Engineer: The starting design is this antibody Fv: VH: EVQLVQSGAEVKKPGASVKVSCKASGYTFTSYFMHWVRQAPGQGLEWIGGIIPESGETYYRRKFQGRVTMTADTSTSTVYMELSSLRSEDTAVYYCARLIYPVLDSDDDGDYWGQGTLVTVSS VL: DVQVTQSPSSLSASVGDRVTITCRSSQSDKRRPGLIDRSWYLHKPGKAPQLLIYDASNRFSGVPDRFSGSGSGTDFTLTISSLQPEDFATYYCLQGSFTSGTFGQGTKVEIK

Its target is the Enterocin A Immunity protein from Ligilactobacillus: MSDKQELVLALERFDKACQNDYVNDTVNKTAVSLKKNENAAQEAKWAYQRLNQTMLAEHLKLDDEAKTALATIKKIAESDGALGGLNTFNATNVW

Predicted starting complex, target first:
């Protein structure tokens, strides 16, 4: 499986597991963006960041299906090492 | 050149099982999903399910759940669909297909269908 | 499973006519417009289905420009701007993802 294939499957599983409108919005926007972007790691980084913000704001409790799907999204977001650099950079910029 | 070559026609009695093969060539087998579609005489096209060849993970339309099993053999680049407890209503032409999906694929990836396999279920 | 209703089930038209075929999907597809592909197929007896339109409006390679698609939400359409004799076929919409799929019931197009 390519990273894009794996990302799309994980996004669909997470959306189905969460049944939350803001999660759904992020998943749909990511899927549309993937049609025009070959960089799955970049798309996964933005999706993961938005999903984390949503989980906090919506007080989501994740079941095992959702946790597994989110872990896959995180893995793809980290696949080029940029999440580590993003974490360093974004810790100063998120605020 | 992408090709999907299916096994030959089958005649079965009600209650038996049938296993149709679909051999893929001309592309990286594990990079694309495979779907199965059928058409009974005088009826429309019907999606049966699909398989992710790399992982073996399957997805079935609910009406076939419990009667259909799809498998992939990555060493021979072959997908199989087995349908059990056959009824006369299962008489159809069965197709394997590699469908274009715009989130993953462009026009250049293409849309490919096997030649079809006639399965006849009669007493 | 998602249901897709295609209309009309059949039609008769003359060469040169404009033909419009419509599909409507069930409510669950409103939630995943970015993950769902909407495509149109032409099917003639004895041949495998042939892709005409994918992603609602993208014409597949080699398909004549008289074929066009449009749609959003739960509704999508195929239009043949000027029907030709070779357009005798049954047309199917397909809605799905790479893990799901539902065909419409089909529209048989006959020439008067």
């Amino acid at each position: 499986m390519s990273d894009k294939q794996e990302l799309v499957l994980a996004l669909e599983r997470f959306d189905k597991a969460c049944q939350n409108d803001y999660v759904n919005d992020t998943v749909n926007k990511t899927a549309v963006s993937l049609k025009k972007n070959e960089n799955a790691a970049q798309e996964a980084k933005w999706a993961y960041q938005r999903l984390n913000q949503t989980m906090l704001a919506e007080h989501l409790k994740l079941d095992d299906e959702a946790k597994t799907a989110l872990a896959t999204i995180k893995k793809i977001a980290e696949s080029d090492g940029a999440l580590g650099g993003l974490n360093t950079f974004n810790a100063t910029n998120v605020w | 050149e992408v090709q999907l070559v299916q096994s030959g026609a089958e005649v079965k009695k009600p209650g038996a099982s049938v296993k149709v093969s679909c051999k893929a060539s001309g592309y990286t087998f594990t990079s694309y999903f495979m779907h199965w579609v059928r058409q009974a005489p005088g009826q429309g096209l019907e999606w049966i399910g699909g398989i992710i060849p790399e992982s073996g993970e399957t997805y079935y339309r609910r009406k076939f759940q419990g009667r259909v099993t799809m498998t992939a053999d990555t060493s021979t680049s072959t997908v199989y669909m087995e349908l059990s407890s056959l009824r006369s209503e299962d008489t159809a032409v069965y197709y394997c297909a590699r469908l274009i999906y715009p989130v993953l694929d462009s026009d250049d990836d293409g849309d490919y269908w096997g030649q079809g396999t006639l399965v006849t279920v009669s007493s | 499973d998602v249901q897709v209703t295609q209309s009309p089930s059949s039609l008769s038209a003359s060469v040169g006519d404009r033909v419009t075929i419509t599909c409507r999907s069930s409510q669950s597809d409103k939630r995943r417009p970015g993950l769902i592909d909407r495509s149109w197929y032409l099917h003639k007896p004895g041949k495998a289905p042939q892709l005409l339109i994918y992603d609602a409006s993208n014409r597949f390679s080699g398909v004549p420009d008289r074929f066009s698609g449009s749609g959003s939400g739960t509704d999508f359409t195929l239009t043949i701007s000027s029907l030709q004799p070779e357009d005798f076929a049954t047309y199917y919409c397909l809605q799905g993802s790479f893990t799901s799929g539902t065909f419409g019931q089909g529209t048989k197009v006959e020439i008067k």

How does the Fv sit on it?

Analyst: All structures and binding outcomes here come from a model, not from measurement. Numbering runs sequentially along each chain.

The Fv covers a largely helical surface. In CDR-H3, VH Val103 and Leu104 lie against target Lys4, Gln5, Leu34 and Lys35, while CDR-H2 reaches target Met1 and Arg13. In CDR-L3, VL Phe98 covers target Val8 and Leu9, and VL Thr99 hydrogen-bonds to target Glu12. CDR-L1 runs past target Asn24 and Asn28. Salt bridges join VL Arg31 to target Asp15 and VL Asp55 to target Lys35.

Engineer: What does VL Pro33→Leu + Gly34→Leu do in CDR-L1?

Analyst: The predicted effect is negative, so the starting design remains the current lead. VL Pro33 originally rests on target Asn28, and VL Gly34 grazes target Asn28, Ala31 and Lys35. The mutant cannot be placed reliably, so its contacts are unknown. Replacing both proline and glycine may disturb the loop's shape.

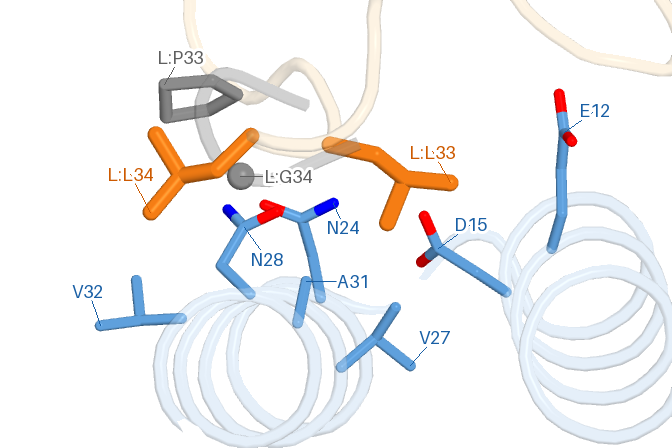
VL Pro33→Leu + Gly34→Leu, with old side chains gray, new ones orange, and target residues including Asn28 and Ala31 blue. Only one of the repeated predictions is pictured each time, with dashes for its possible hydrogen bonds; the text goes by what most predictions agree on, which may be fewer bonds.

Engineer: And VL Ser97→Thr + Phe98→Tyr in CDR-L3?

Analyst: This is a better predicted binder and becomes the current lead. Where serine only brushes target Glu12, VL Thr97 packs against it and forms a hydrogen bond. VL Tyr98 keeps the ring on target Val8 and Leu9 and adds a hydrogen bond to target Gln5. Either mutation could be responsible, and the gain comes despite VH Ile52 losing contact with target Met1.

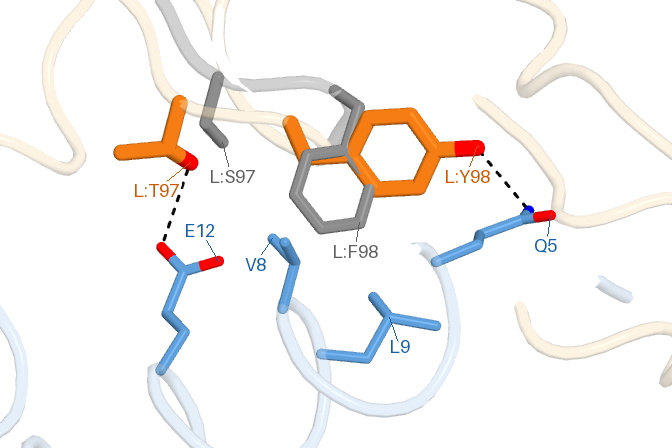
VL Ser97→Thr + Phe98→Tyr beside target Gln5, Val8, Leu9 and Glu12.

Engineer: What about VL Thr97→Ala?

Analyst: It gives a poorer predicted binder, so threonine stays. Alanine has no hydroxyl to offer target Glu12 and hardly reaches it, which probably explains the decline. The hydrogen bond from VH Tyr59 to target Arg13 also disappears.

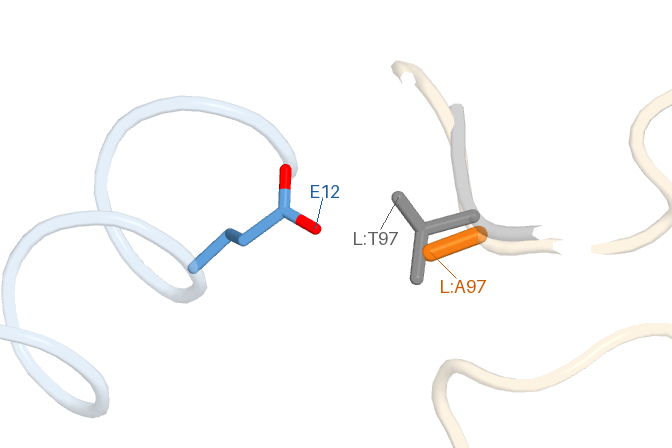
VL Thr97→Ala beside target Glu12.

Engineer: How does VH Val103→Leu fare in CDR-H3?

Analyst: Its predicted effect is negative, and valine is kept. Both residues make a backbone hydrogen bond to target Lys4 and touch target Val8, Ala31 and Lys35, but leucine loses target Leu34. This largely nonpolar patch seems to suit valine's compact shape.

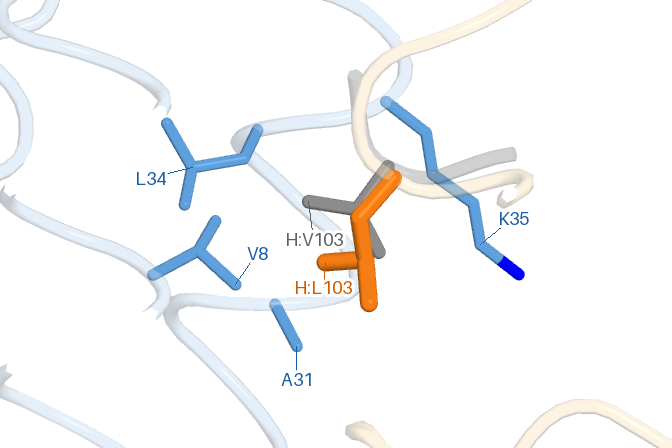
VH Val103→Leu among target Val8, Ala31, Leu34 and Lys35.

Engineer: And VH Ile52→Val in CDR-H2?

Analyst: The predicted effect is positive, making this the current lead. Valine is one carbon smaller and still touches target Leu9, while VH Tyr59 loses its hydrogen bond to target Arg13. These contacts do not explain the improvement.

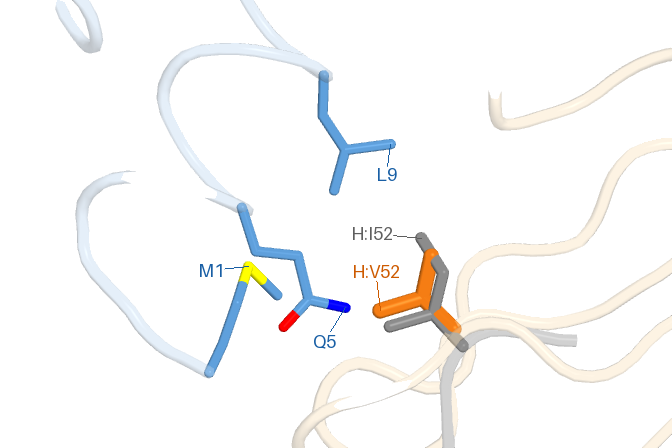
VH Ile52→Val near target Met1, Gln5 and Leu9.

Engineer: What happens with VL Gly34→Val + Leu35→Ile?

Analyst: The design is a much poorer predicted binder than the current lead and is dropped. VL Val34 now lies against target Glu12, Asp15 and Val27, and the backbone hydrogen bond to target Asn28 passes from VL position 34 to 35. VL Ile35 keeps target Ala31 but loses Val27. Despite new contacts elsewhere, VL Arg31 and Pro33 both let go of target Asn28. This suggests an unfavorable loop rearrangement, which either mutation might cause.

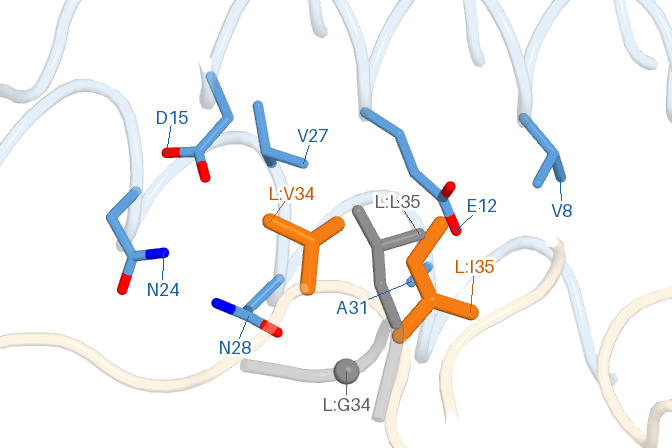
VL Gly34→Val + Leu35→Ile with target Glu12, Asp15, Val27, Asn28 and Ala31.

Engineer: What about VH Ile100→Asn in CDR-H3?

Analyst: The predicted effect is strongly negative, so isoleucine stays. Neither residue has a steady contact with the target. Yet VH Val52, Glu54 and Val103 lose their packing on target Leu9, Met1 and Ala31 respectively, while VH Thr30 gains a backbone hydrogen bond to target Met1. The hydrophobic isoleucine may support the binding loops from within, in a way that polar asparagine cannot.

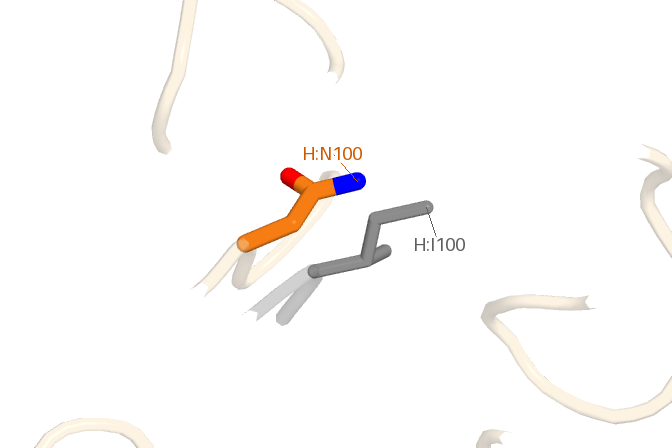
VH Ile100→Asn, with no target residue close enough to be drawn.

Engineer: And VH Ile100→Asn + VL Thr99→Asp?

Analyst: This too is a far poorer predicted binder, and neither mutation is carried forward. In the current lead, VL Thr99 hydrogen-bonds to target Glu12, but the mutant has no dependable pose to compare. Since the VH mutation is damaging alone, this says little about the aspartate.

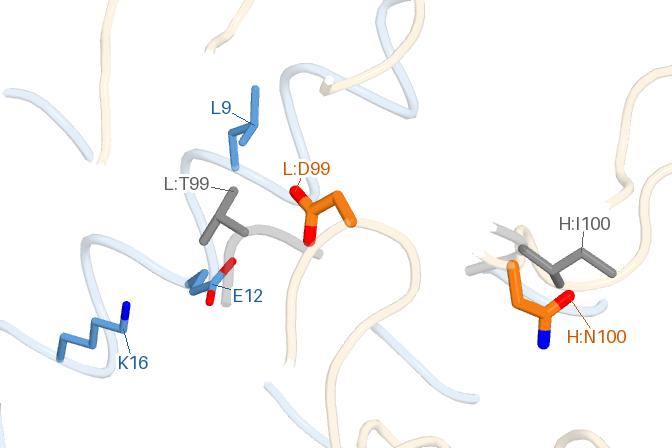
VH Ile100→Asn + VL Thr99→Asp, laid onto the earlier design's pose, with target Leu9, Glu12 and Lys16.

Engineer: What does VL Gly34→Gln do?

Analyst: It has a negative predicted effect, and glycine remains. Glutamine keeps the backbone hydrogen bond to target Asn28 and adds packing on target Asn28 and Val32. However, VL Leu35 leaves target Val27, VH Val52 leaves target Leu9, and VL Thr97 loses its bond to target Glu12. All three designs replacing this glycine fall behind, so its small size or backbone freedom probably matters.

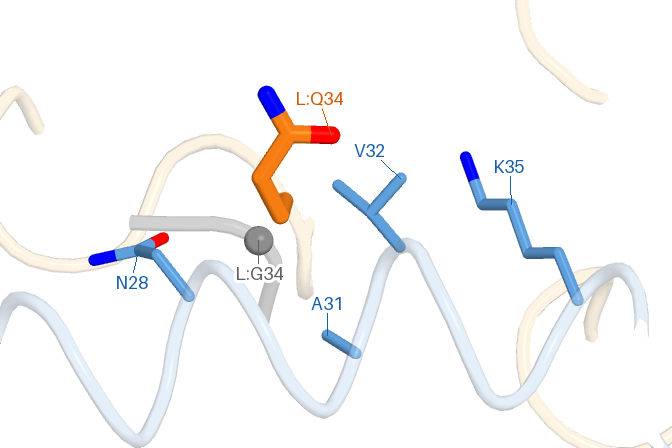
VL Gly34→Gln beside target Asn28, Ala31, Val32 and Lys35.

Engineer: How about VL Asp55→Ala in CDR-L2?

Analyst: A much poorer predicted binder results, so aspartate is retained. Alanine cannot form the salt bridge to target Lys35 and makes no steady contact in its place. VL Arg31 and Pro33 also lose their hold on target Asn28. The charge pair appears to anchor this side of the interface.

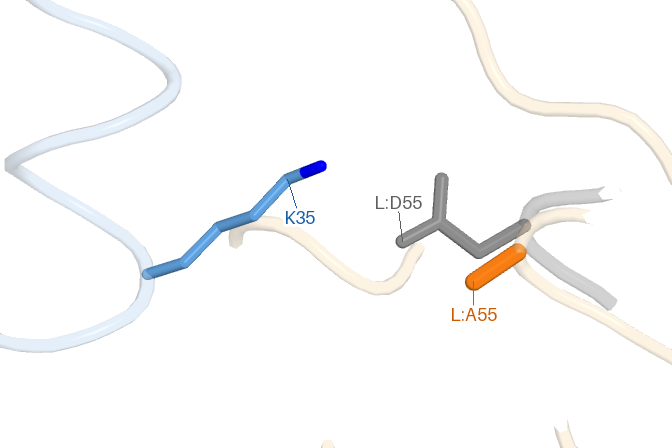
VL Asp55→Ala beside target Lys35.

Engineer: And VH Pro102→Tyr + VL Tyr98→Glu?

Analyst: Together they have a strongly negative predicted effect, leaving the current lead unchanged. VH Tyr102 packs against target Lys35, which proline only skims. VL Glu98, though, keeps just target Leu9, giving up Val8 and the hydrogen bond to Gln5. Trading a ring for a carboxylate near target Glu12 is plausibly costly, but the two mutations are not separated.

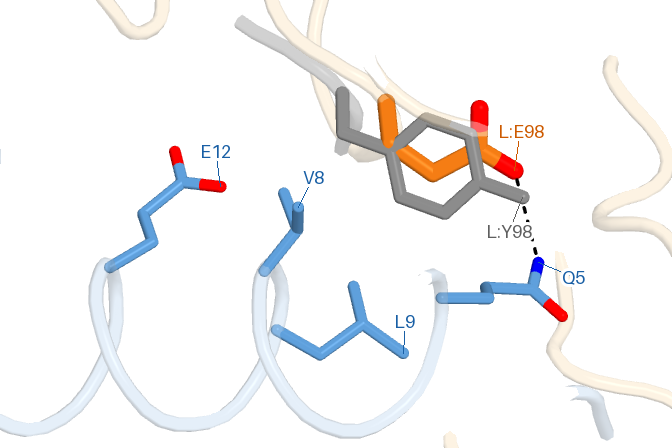
VL Tyr98→Glu with target Gln5, Val8, Leu9 and Glu12.

Engineer: What about VL Gly96→His + Thr99→Asp in CDR-L3?

Analyst: This design is a better predicted binder and takes over as the current lead. VL His96 has no steady target contact, and VL Asp99 replaces a hydrogen bond to target Glu12 with a nearby like charge, normally a penalty. The benefit may be indirect: VL Arg32 gains a salt bridge to target Glu12, VH Phe33 meets target Gln5, and VH Pro102 settles against target Lys35. These gains seem to outweigh the loss of the VL Thr97 hydrogen bond and of some packing by VH Val52 and VL Leu35. Neither mutation can be credited alone.

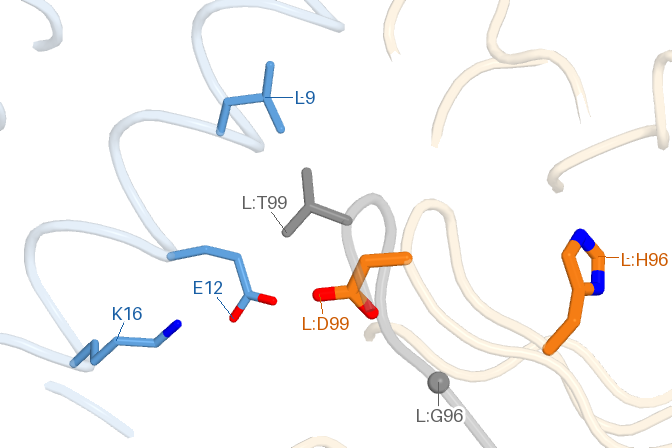
VL Gly96→His + Thr99→Asp with target Leu9, Glu12 and Lys16.

Engineer: How does VL Arg32→Asn fare in CDR-L1?

Analyst: The predicted effect is large and negative, so arginine stays. Asparagine hydrogen-bonds to target Asp15 and Asn24, but the salt bridge to target Glu12 is gone. Neutral bonds apparently cannot replace that positive charge, perhaps because it also eases repulsion between target Glu12 and VL Asp99.

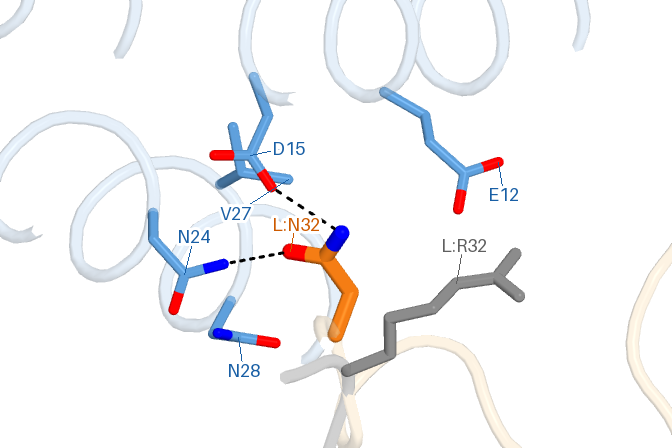
VL Arg32→Asn near target Glu12, Asp15 and Asn24.

Engineer: And VL Tyr98→Arg?

Analyst: It is a far poorer predicted binder and is set aside. In the current lead, tyrosine covers target Val8, Leu9 and Glu12 and hydrogen-bonds to that glutamate. Arginine keeps only target Leu9 and forms no salt bridge. With glutamate showing the same shrunken contact, this position seems to need a broad ring more than either charge.

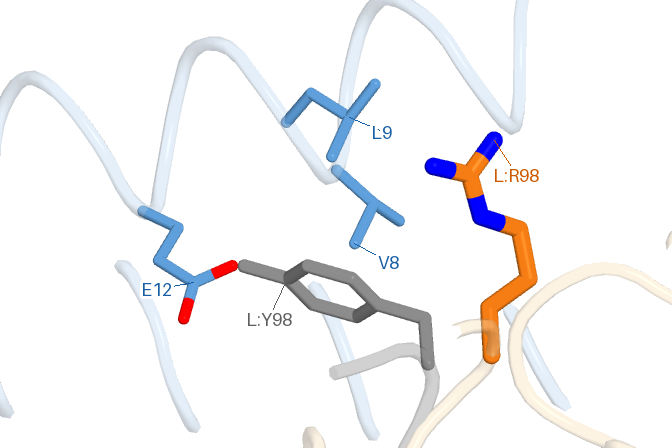
VL Tyr98→Arg beside target Val8, Leu9 and Glu12.

Engineer: What happens with VH Val103→Asp + VL Arg32→Thr?

Analyst: The pair's predicted effect is strongly negative, and the current lead stands. No reliable pose emerges. The mutations put a charge where valine meets nonpolar target Ala31 and Leu34, and remove the salt-bridge partner of target Glu12. Either could do the harm.

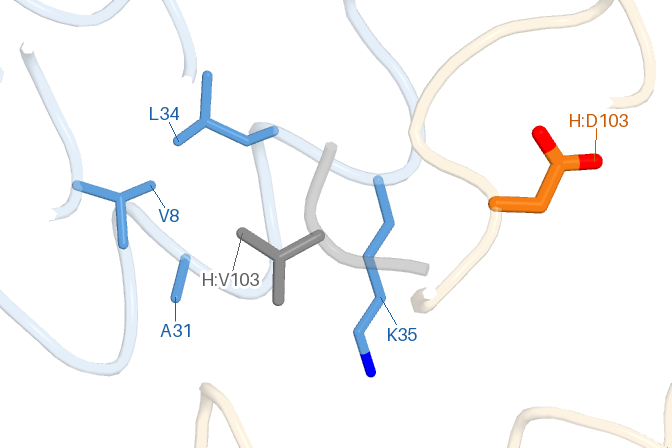
VH Val103→Asp, laid onto the earlier design's pose, with target Val8, Ala31, Leu34 and Lys35.

Engineer: What about VH Glu54→His in CDR-H2?

Analyst: The predicted effect is about neutral, so glutamate is kept. Histidine still rests against target Met1 but lacks the hydrogen bond to its backbone, suggesting that this bond at the chain's end contributes little.

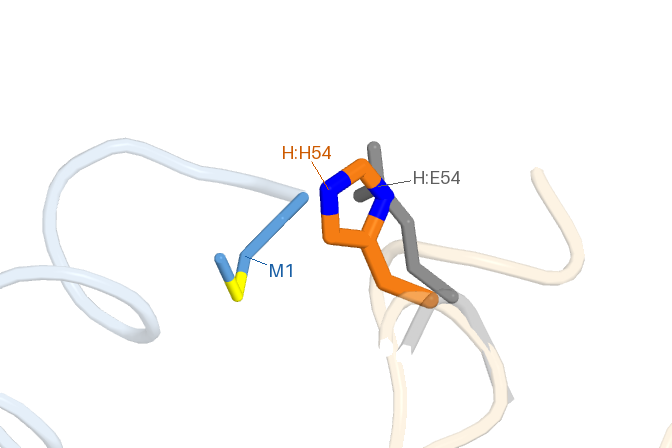
VH Glu54→His beside target Met1.

Engineer: And VH Phe33→His + Glu54→Trp?

Analyst: That makes a poorer predicted binder, and neither is adopted. In CDR-H1, VH His33 scarcely reaches target Gln5, where phenylalanine packs. VH Trp54 touches target Met1 without the hydrogen bond. CDR-H3 gains backbone bonds to target Lys4, but VH Val103 loses target Leu34 and VL Tyr98 loses target Val8. Reduced nonpolar packing may be the cost, though it cannot be assigned to one mutation.

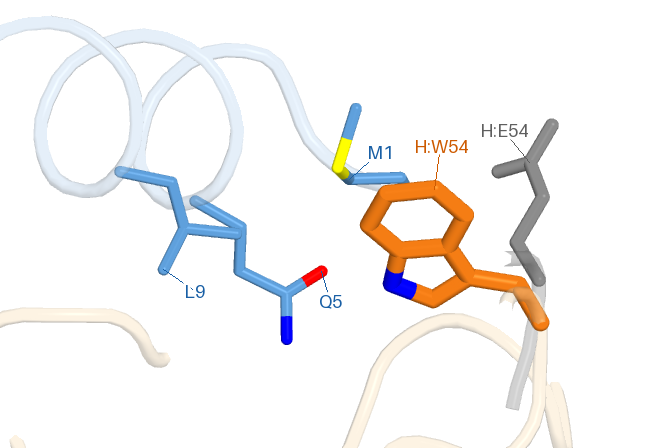
VH Glu54→Trp near target Met1, Gln5 and Leu9.

Engineer: Which design comes out best overall?

Analyst: The one carrying VH Ile52→Val and VL Gly96→His + Ser97→Thr + Phe98→Tyr + Thr99→Asp. It is a far better predicted binder than the start, with a confidently modelled interface. Its sequence is: VH: EVQLVQSGAEVKKPGASVKVSCKASGYTFTSYFMHWVRQAPGQGLEWIGGIVPESGETYYRRKFQGRVTMTADTSTSTVYMELSSLRSEDTAVYYCARLIYPVLDSDDDGDYWGQGTLVTVSS VL: DVQVTQSPSSLSASVGDRVTITCRSSQSDKRRPGLIDRSWYLHKPGKAPQLLIYDASNRFSGVPDRFSGSGSGTDFTLTISSLQPEDFATYYCLQHTYDSGTFGQGTKVEIK

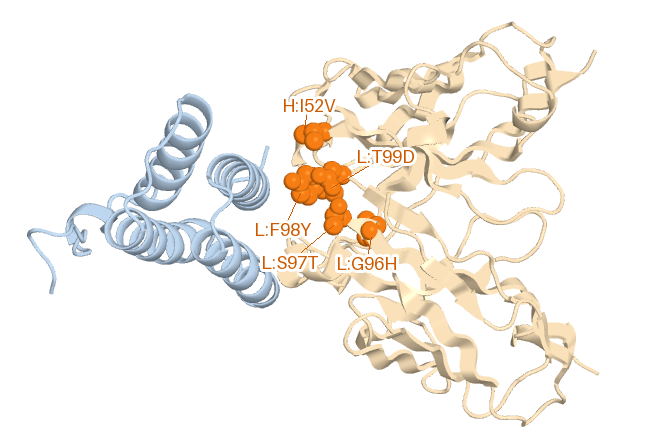
The whole final complex, with the target pale blue, the binder pale orange, and side chains that differ from the start as orange spheres.

Engineer: So what does this target want from a binder?

Analyst: The predictions favor well-fitted nonpolar contacts flanked by charge pairs. That means an aromatic ring at VL 98 over target Val8 and Leu9, and a compact valine at VH 103 against target Ala31 and Leu34, with VH Leu104 packing alongside. Arginines at VL 31 and 32 meet target Asp15 and Glu12, and aspartate at VL 55 meets target Lys35. They also favor keeping VL Gly34 and VH Ile100, probably for loop shape, while VH 54 tolerates histidine.

They disfavor charges on the nonpolar patches, added bulk at VL 34, and removing the salt bridges to target Glu12 or Lys35. New contacts alone do not guarantee better predicted binding, because a mutation often shifts contacts elsewhere in the interface.